# Antibody Fv variants against methylmalonyl-CoA epimerase

Target, bacterial methylmalonyl-CoA epimerase: MFNKFHHIGVAVKDMDAAIALYESMGAKLLARETSADGATDLAMLDLGGDLIEPISPISEDSPLAKFIEERGEGLHHVAFDVKNIDGVLADMKAQGFELIDEKSRPGFGGHLIAFIKPKSTMGTLWELVEDV

Starting Fv, numbered sequentially along each chain: VH: QVQLVQSGAEVKKPGSSVKVSCKASGGTVSSFKISWVRQAPGQGLEYLGWIVFISGKAKYNEKFKGRVTITADKSTSTAYMELSSLRSEDTAVYYCARAAYSSGKKATFRLYWGQGTMVTVSS VL: DVVMTQSPLSLPVTLGQPASISCRSSQSYVGDNGDYYLYWFQQRPGQSPRRLIYKASNRDSGVPDRFSGSGSGTDFTLKISRVEAEDVGVYYCMQLLDGTWTFGQGTKLEIK

Structure prediction before any mutation:
């Protein structure tokens, strides 16, 4: 069902400081962008082939701002690479997973993404990613 | 620490344009949104639009469609709001505002405001 | 096309007495987490607006505990338990929807 690990997402308040911290440890910034709705600052860093995605809220109504308010900065989600993401979502729903996103949507770099409710995944927020 | 400093007062004639600047300092400049609000004398607050600095993405209040342009200069940490085809009804104090994390027990966005820029439109 | 309606628009109050300001939204917005994205602002004479309450009921940092917000759905209230001289000004509610700010008309609080 999943091909491989894709990245970890890390919730941060100060994106510039987060990028600088990971770069000081040897990570390389691959890309930085604003989410399509303008609500989230996104970065992708490469550390020896493994990907780390710091994310920071821009908009007050962002779910990420709520996450940080309640839980603080730290690990936010794990992401898995998939093929045919909408097919995987349908299969997971048929198996009894509760979905946040019923259908895929554009995410970082225009890749297709969808989130799974943590209730169905032992408390960890799962993201599915299909590279385009 | 977070501070927004706006350009000075302006007097304009009907049909002209005005461009108000808002210079941000303190905090992370490139990853935030500057919002613009105005207040006519004796009136309430009215939203104009916003810009996200790093992307240059902007959104406008439909009421001002075609008359308002919001831009950002990342190199100077300055946002600009330009209002064209000025009318007497556009006489107002123009504010910029930025959300940033507050200090304290709850880590929520706080709104920081510029000092305001009076724009007077008269013949 | 959200419309925010405040009541009253003018509120004369005796020092030390309570004050109450109502705000009604034409369109309710509740985030996935159950939060109402409704805010209260204070504007003292000659000053920029200041946020008092975020997400309907949470006091911003440095806001005295005599200020409280409540409400749900489309109906929200700002209360001041004991009005002080420094509370003079105009109070605005605001709803945040899809990054757009919609303000109420304002309520001018004055000391009798």
């Amino acid at each position: 069902m999943f091909n491989k690990f894709h990245h970890i997402g890390v919730a941060v308040k100060d994106m510039d400081a987060a990028i600088a911290l990971y770069e000081s440890m040897g990570a390389k910034l691959l890309a930085r962008e604003t989410s399509a709705d303008g609500a989230t600052d996104l970065a992708m860093l490469d550390l020896g082939g493994d990907l780390i995605e710091p994310i920071s809220p821009i908009s007050e109504d962002s779910p990420l701002a709520k996450f940080i308010e309640e839980r603080g900065e730290g690990l936010h989600h794990v992401a898995f690479d998939v093929k045919n993401i909408d097919g995987v979502l349908a299969d997971m729903k048929a198996q009894g997973f509760e979905l946040i996103d019923e259908k895929s949507r554009p995410g970082f770099g225009g890749h297709l993404i969808a989130f799974i409710k943590p209730k169905s995944t032992m408390g960890t927020l799962w993201e599915l990613v299909e590279d385009v | 620490q977070v501070q927004l400093v706006q350009s000075g007062a302006e007097v304009k004639k009907p049909g002209s344009s005005v461009k108000v600047s808002c210079k941000a300092s303190g905090g992370t400049v490139s990853s935030f949104k500057i919002s613009w609000v105005r207040q006519a004398p004796g009136q309430g607050l009215e939203y104009l639009g916003w810009i996200v600095f790093i992307s240059g993405k902007a959104k406008y209040n439909e009421k001002f469609k075609g008359r308002v342009t919001i831009t950002a200069d990342k190199s100077t940490s300055t946002a600009y709001m330009e209002l064209s085809s000025l009318r007497s009804e556009d006489t107002a104090v123009y504010y910029c505002a930025r959300a940033a994390y507050s200090s304290g027990k709850k880590a929520t966005f706080r709104l920081y405001w510029g000092q305001g820029t009076m724009v007077t439109v008269s013949s | 096309d959200v419309v925010m309606t405040q009541s009253p628009l003018s509120l004369p109050v005796t020092l030390g007495q309570p004050a109450s300001i109502s705000c009604r939204s034409s369109q309710s917005y509740v985030g996935d987490n159950g939060d109402y994205y409704l805010y209260w602002f204070q504007q003292r004479p000659g000053q920029s607006p200041r946020r008092l309450i975020y997400k309907a009921s949470n006091r911003d940092s440095g806001v005295p505990d005599r200020f409280s917000g409540s409400g749900s759905g489309t109906d929200f209230t700002l209360k001041i338990s004991r009005v002080e001289a420094e509370d003079v000004g105009v109070y605005y509610c605001m709803q945040l929807l899809d990054g757009t700010w919609t303000f109420g008309q304002g309520t001018k609080l004055e000391i009798k």

All structures and binding effects described here were predicted by computation, and none was measured experimentally.

## Round 1

Heavy-chain Ile54→Val with light-chain Leu96→Asp made predicted binding much weaker than for the starting design, the initial baseline. Ile54 had rested against target Arg32, and Leu96 against target Asp61. The variant could not be placed reliably. Valine shortened one contacting side chain and aspartate may have repelled target Asp61, but their effects were not separated.

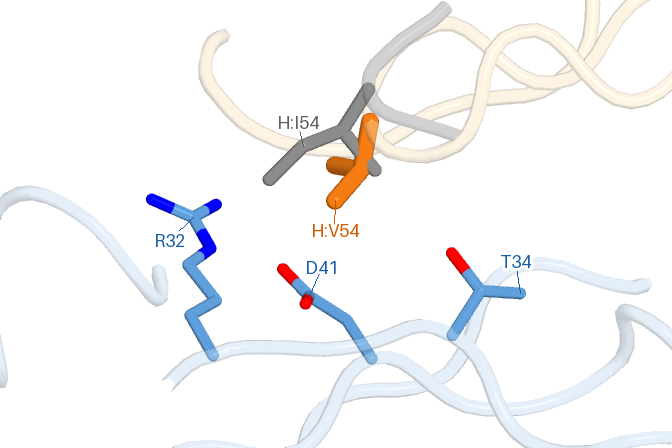
Heavy-chain Ile54→Val near target Arg32, Thr34 and Asp41, with the old side chain gray, the new one orange and target residues blue. Each close-up shows one of several predicted models, with close polar atoms joined by dashes; some don't hold up in repeat predictions, and the text doesn't count them.

## Round 2

A variant combining heavy-chain Ser55→Arg and Phe109→Arg with light-chain Asp98→Gly was predicted to bind much more weakly. Phe109 had lain along the target's Pro57–Glu60 stretch, whereas Ser55 only grazed target Thr34 and Asp98 had no persistent contact. No dependable binding geometry emerged. Losing the broad aromatic surface was a plausible cause, though not an isolated one.

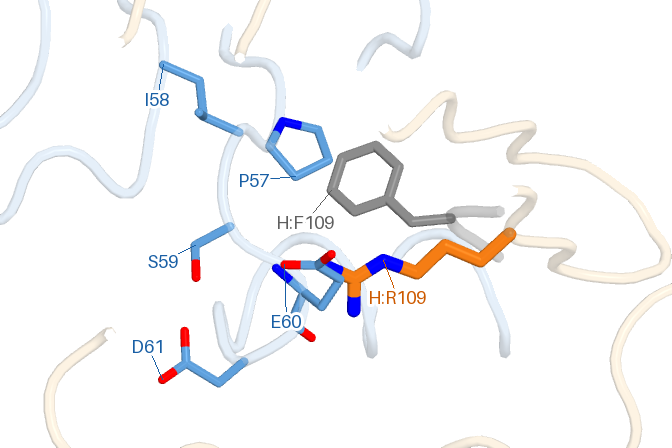
Heavy-chain Phe109→Arg, overlaid on the baseline pose, beside target Pro57 through Asp61.

## Round 3

Heavy-chain Ala107→Pro was expected to hurt binding. The alanine, in CDR-H3, had only brushed target Lys13, and the variant's placement was uncertain. Proline restricts backbone shape, but so light a contact did not explain the loss.

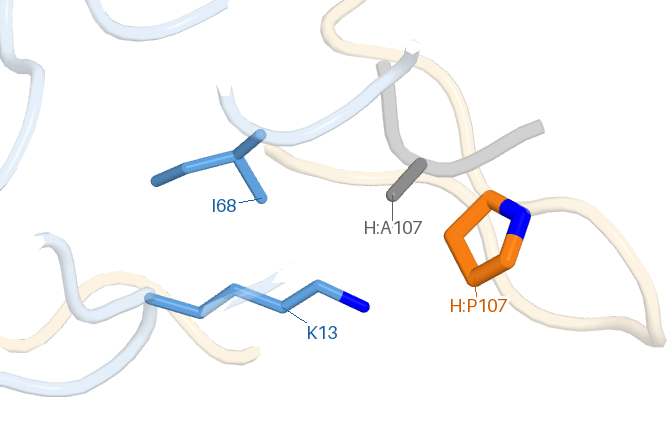
Heavy-chain Ala107→Pro near target Lys13 and Ile68.

## Round 4

Predicted binding was weaker with heavy-chain Lys33→Asn. This CDR-H1 lysine had leaned on target Ile58. The new complex was too uncertain to assign contacts, but asparagine lacks both lysine's reach and its positive charge, which may have suited the acidic target surface.

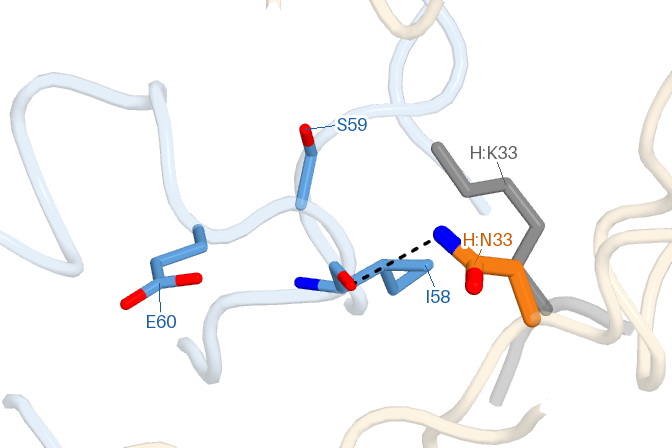
Heavy-chain Lys33→Asn beside target Ile58, Ser59 and Glu60.

## Round 5

Heavy-chain Thr28→Arg and Tyr101→Thr, together with light-chain Trp101→Tyr, gave much weaker predicted binding. Heavy-chain Thr28 had contacted target Asp14, and heavy-chain Tyr101 had covered target Lys13 and Pro57; the light-chain tryptophan scarcely reached target Glu60. The variant found no well-defined position. A small polar threonine may have covered target Lys13 poorly, although the other changes could also have contributed.

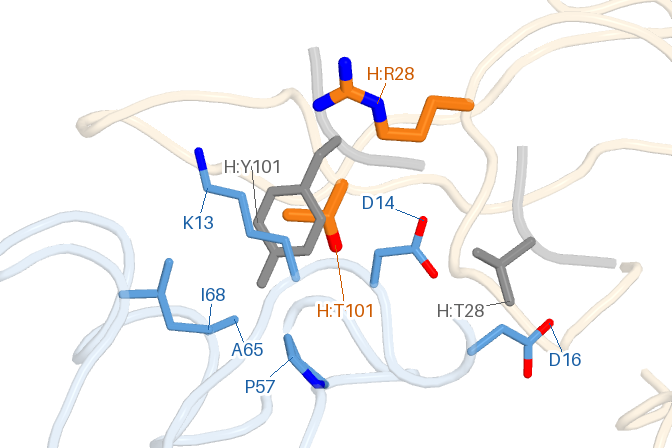
Heavy-chain Tyr101→Thr and Thr28→Arg, overlaid on the baseline pose, near target Lys13, Asp14 and Pro57.

## Round 6

Heavy-chain Phe109→Tyr with light-chain Asn33→Glu left predicted binding about the same, and neither was kept. The tyrosine still lay against target Pro57 and Glu60, reached target Ala65, and hydrogen-bonded to the target backbone at Ile58 and Ser59. Glutamate lost the asparagine's contact with target Lys66. Hydrogen bonds also appeared elsewhere, yet brought no net gain.

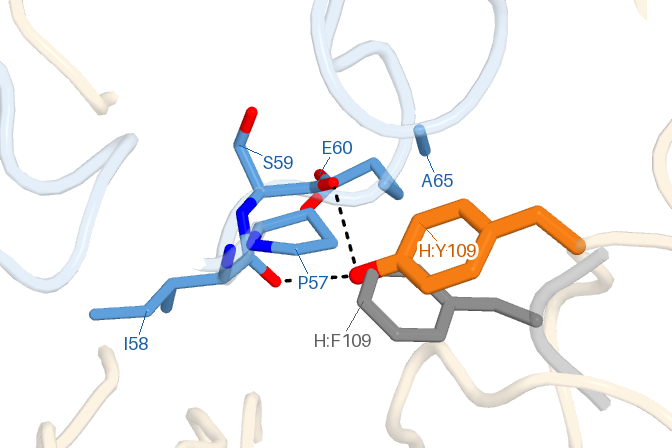
Heavy-chain Phe109→Tyr with target Pro57 through Glu60 and Ala65.

## Round 7

With heavy-chain Lys33→Leu, the design was predicted to bind more weakly. Leucine might seem a natural partner for target Ile58, which the lysine had touched, but no reliable complex resulted. Hydrophobicity alone apparently could not replace lysine's length or charged tip.

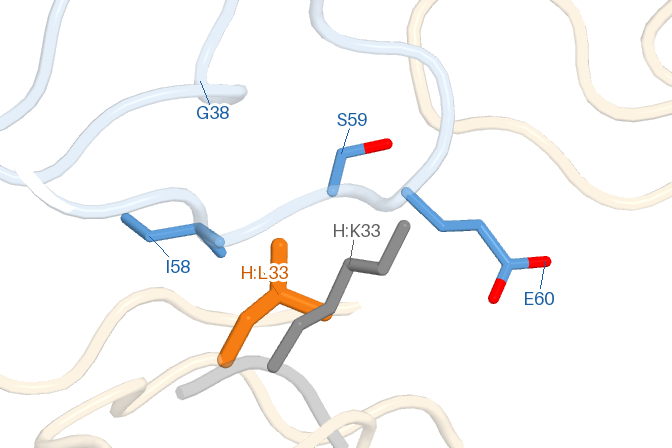
Heavy-chain Lys33→Leu near target Gly38, Ile58, Ser59 and Glu60.

## Round 8

Light-chain Asn33→Glu and Trp101→Met were expected to make little difference, so the baseline stood. Glutamate contacted target Lys66 but sat near the like charge of target Glu70, and methionine lost tryptophan's marginal contact with target Glu60. New hydrogen bonds from the light-chain backbone to target Asp61 may have offset these drawbacks.

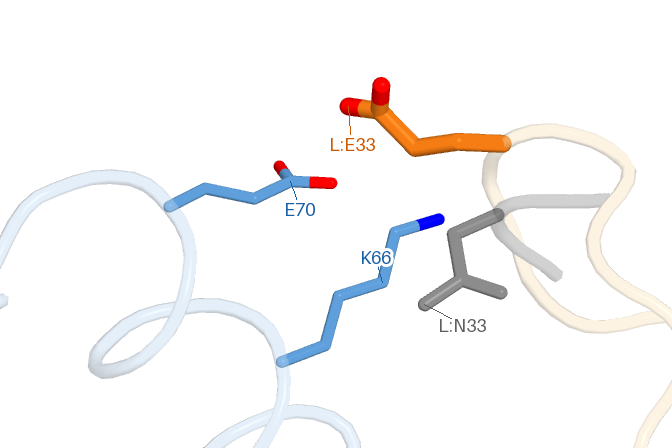
Light-chain Asn33→Glu near target Lys66 and Glu70.

## Round 9

Heavy-chain Tyr101→Asp made predicted binding much weaker. It removed the ring that had covered target Lys13 and Pro57, and left the docking uncertain. Although aspartate could in principle pair with lysine, the result suggested that this position needed nonpolar bulk more than an opposite charge.

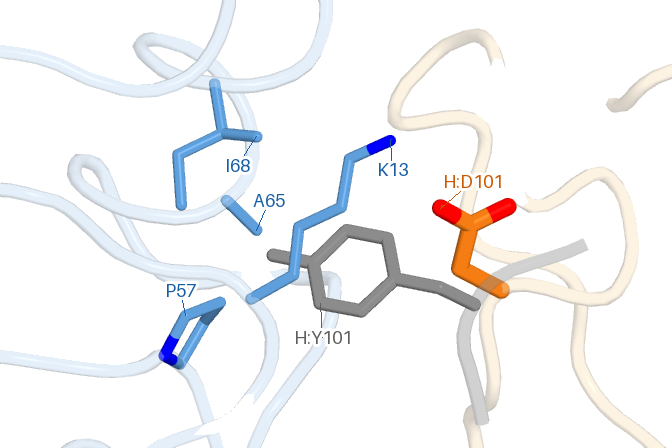
Heavy-chain Tyr101→Asp among target Lys13, Pro57, Ala65 and Ile68.

## Round 10

The combination of heavy-chain Phe32→Ser, Ser55→Asp and Ala107→Pro was predicted to bind more tightly and became the baseline. Where Ser55 had hardly reached target Thr34, Asp55 hydrogen-bonded to both the side chain and backbone of that strand residue. The Pro107 backbone bonded to target Lys13, while Ser32, like phenylalanine, only skimmed target Ile58.

Heavy-chain Ser30 and Ser31 also gained hydrogen bonds to target Asp16 and Arg32, respectively. Because the proline alone had been unfavorable in round 3, the gain probably depended on the accompanying changes.

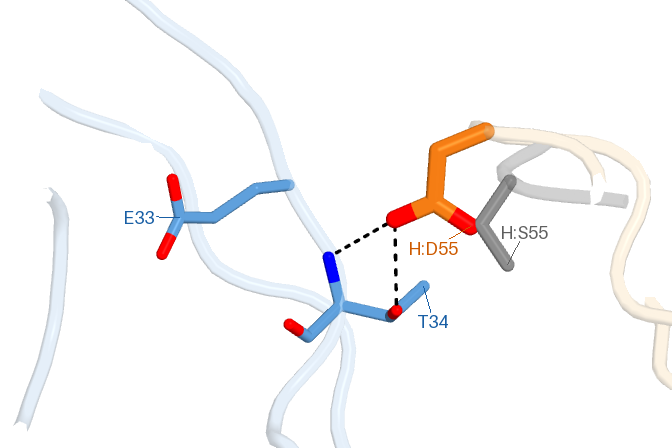
Heavy-chain Ser55→Asp beside target Glu33 and Thr34.

## Round 11

Heavy-chain Ser30→Ala and Lys33→Thr weakened predicted binding relative to the new baseline. Alanine lacked the hydroxyl of serine, and the hydrogen bonds to target Asp16 and Arg32 disappeared. Threonine still touched target Ile58 but carried no charge. Either change could have been responsible.

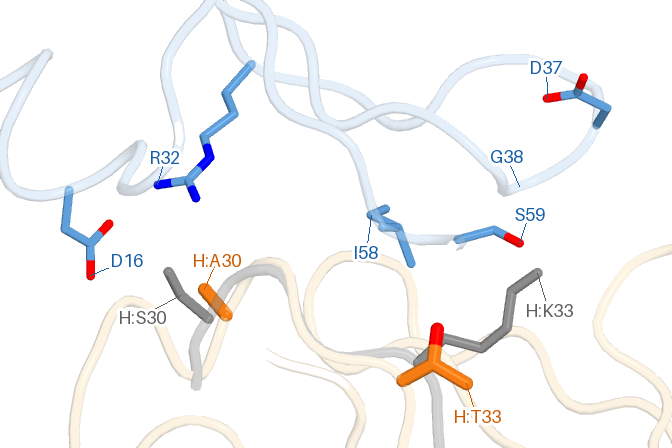
Heavy-chain Lys33→Thr and Ser30→Ala with target Asp16, Arg32 and Ile58.

## Round 12

Pairing heavy-chain Phe109→Tyr with light-chain Tyr54→Lys was expected to hurt binding greatly. Tyr109 bonded to the backbone of target Ser59 but no longer lay against target Pro57 and Ile58. In the light chain, framework position 54 lost its hydrogen bond to target Glu69, and neighboring Lys55 lost one to the backbone of target Glu60. Since Tyr109 had been tolerated in round 6, the framework change was the likelier cause, though the backgrounds differed.

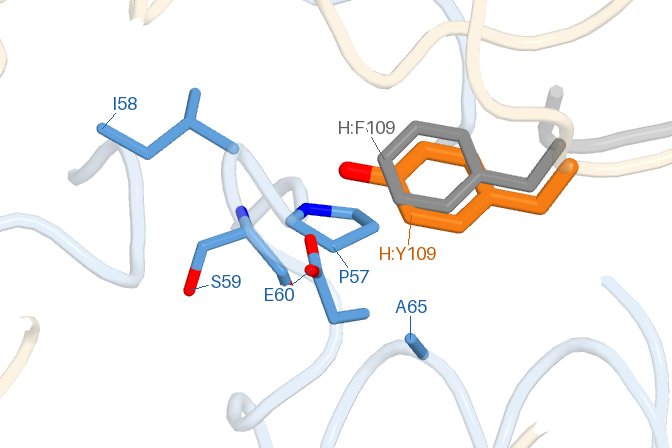
Heavy-chain Phe109→Tyr alongside target Pro57, Ile58, Ser59, Glu60 and Ala65.

## Round 13

Predicted binding was stronger with heavy-chain Ile54→His, which was carried forward. Isoleucine had rested on target Arg32, Glu33, Thr34 and Asp41. Histidine stayed against the first two and hydrogen-bonded to the others, although heavy-chain Lys57 lost bonds to target Thr34 and Ser35. A flat ring with polar atoms plausibly fitted these polar strands better than a branched hydrocarbon.

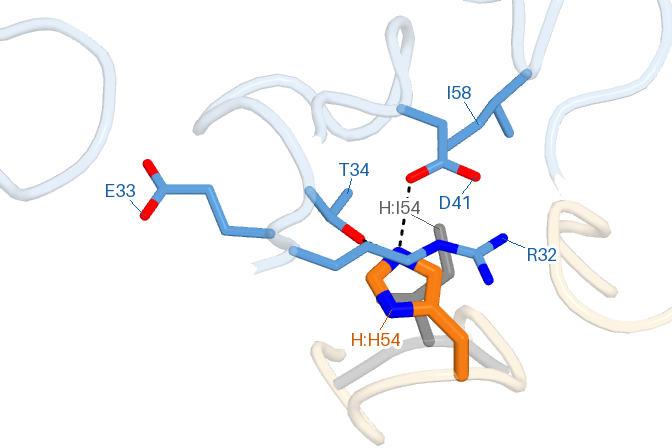
Heavy-chain Ile54→His with target Arg32, Glu33, Thr34 and Asp41.

## Round 14

Heavy-chain His54→Phe left predicted binding essentially unchanged, and histidine was retained. Phenylalanine covered the same target residues without the hydrogen bonds. Ring shape may therefore have mattered more than those bonds in the preceding gain.

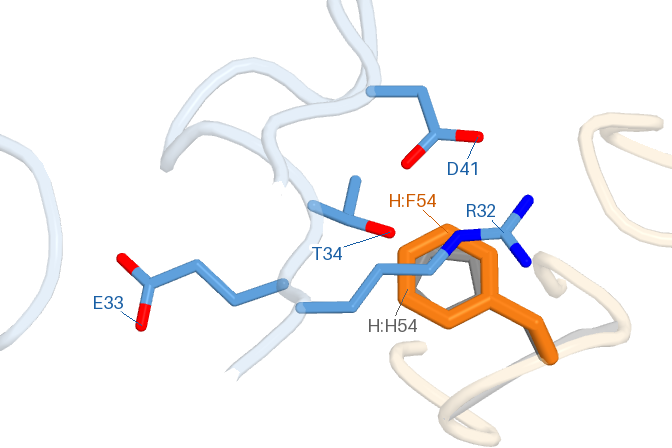
Heavy-chain His54→Phe beside target Arg32, Glu33, Thr34 and Asp41.

## Round 15

Heavy-chain Tyr101→Leu and light-chain Asn33→Asp were together expected to help, and both entered the baseline. Leucine gave up target Pro57 but stayed against target Lys13, consistent with a need for nonpolar bulk rather than a ring. Whereas the asparagine had only grazed target Lys66, aspartate settled against that helix residue and bonded to it through its own backbone. Heavy-chain Lys33 also exchanged its contact with target Ile58 for a hydrogen bond to target Ser59. Neither change was tested alone.

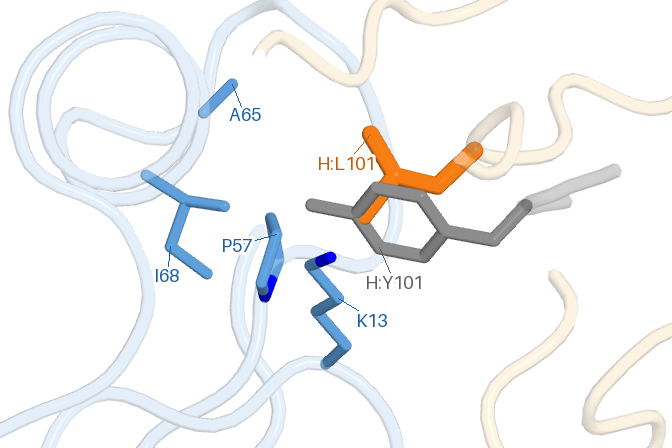
Heavy-chain Tyr101→Leu near target Lys13, Pro57, Ala65 and Ile68.

## Round 16

A variant carrying heavy-chain Asp55→Asn and Lys105→Pro was predicted to bind more weakly and was not kept. Asparagine preserved the hydrogen bond to the side chain of target Thr34 but lost the one to its backbone. Position 105 made no lasting contact before or after, although proline could have acted indirectly by reshaping CDR-H3.

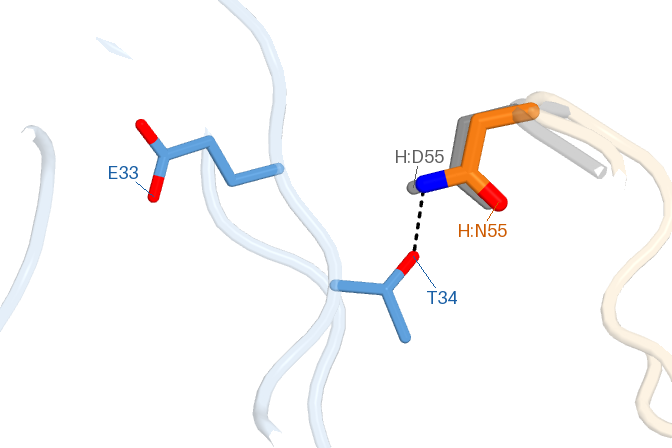
Heavy-chain Asp55→Asn beside target Glu33 and Thr34.

## Final design and interface preferences

The best design came from round 15 and was predicted to bind much more tightly than the start. It carried heavy-chain Phe32→Ser, Ile54→His, Ser55→Asp, Tyr101→Leu and Ala107→Pro, plus light-chain Asn33→Asp.

Final sequence: VH: QVQLVQSGAEVKKPGSSVKVSCKASGGTVSSSKISWVRQAPGQGLEYLGWIVFHDGKAKYNEKFKGRVTITADKSTSTAYMELSSLRSEDTAVYYCARAALSSGKKPTFRLYWGQGTMVTVSS VL: DVVMTQSPLSLPVTLGQPASISCRSSQSYVGDDGDYYLYWFQQRPGQSPRRLIYKASNRDSGVPDRFSGSGSGTDFTLKISRVEAEDVGVYYCMQLLDGTWTFGQGTKLEIK

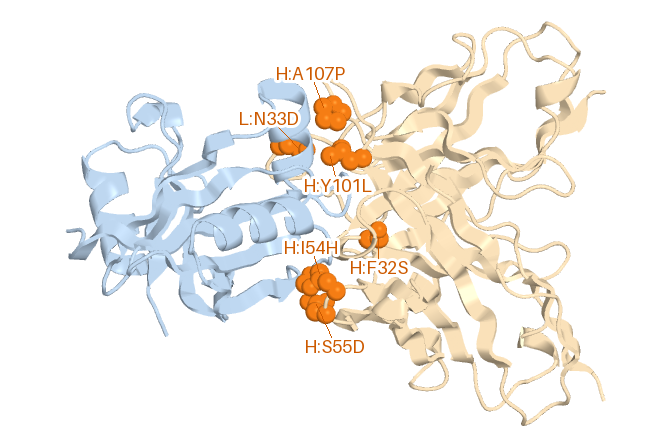
The final complex, with the target pale blue, the binder pale orange and side chains that differ from the start as orange spheres.

Against the target's strands, the predictions favored a ring, histidine or phenylalanine, at heavy-chain 54 and, within a combined change, aspartate at heavy-chain 55 to bond with target Thr34. Heavy-chain Ser30 and Ser31 added hydrogen bonds nearby. Along target Pro57–Asp61, they favored keeping heavy-chain Lys33, an aromatic residue at heavy-chain 109 and light-chain Leu96, with light-chain Tyr39 and Arg51 providing a hydrogen bond and a salt bridge to target Glu60. Target Lys13 was best matched by nonpolar bulk at heavy-chain 101, and target Lys66 was met by light-chain Asp33.

The predictions disfavored small polar residues at heavy-chain 101, uncharged replacements for heavy-chain Lys33, and heavy-chain Pro107 on its own. On evidence from combined changes only, they also argued against arginine at heavy-chain 109, aspartate at light-chain 96 and lysine at light-chain 54.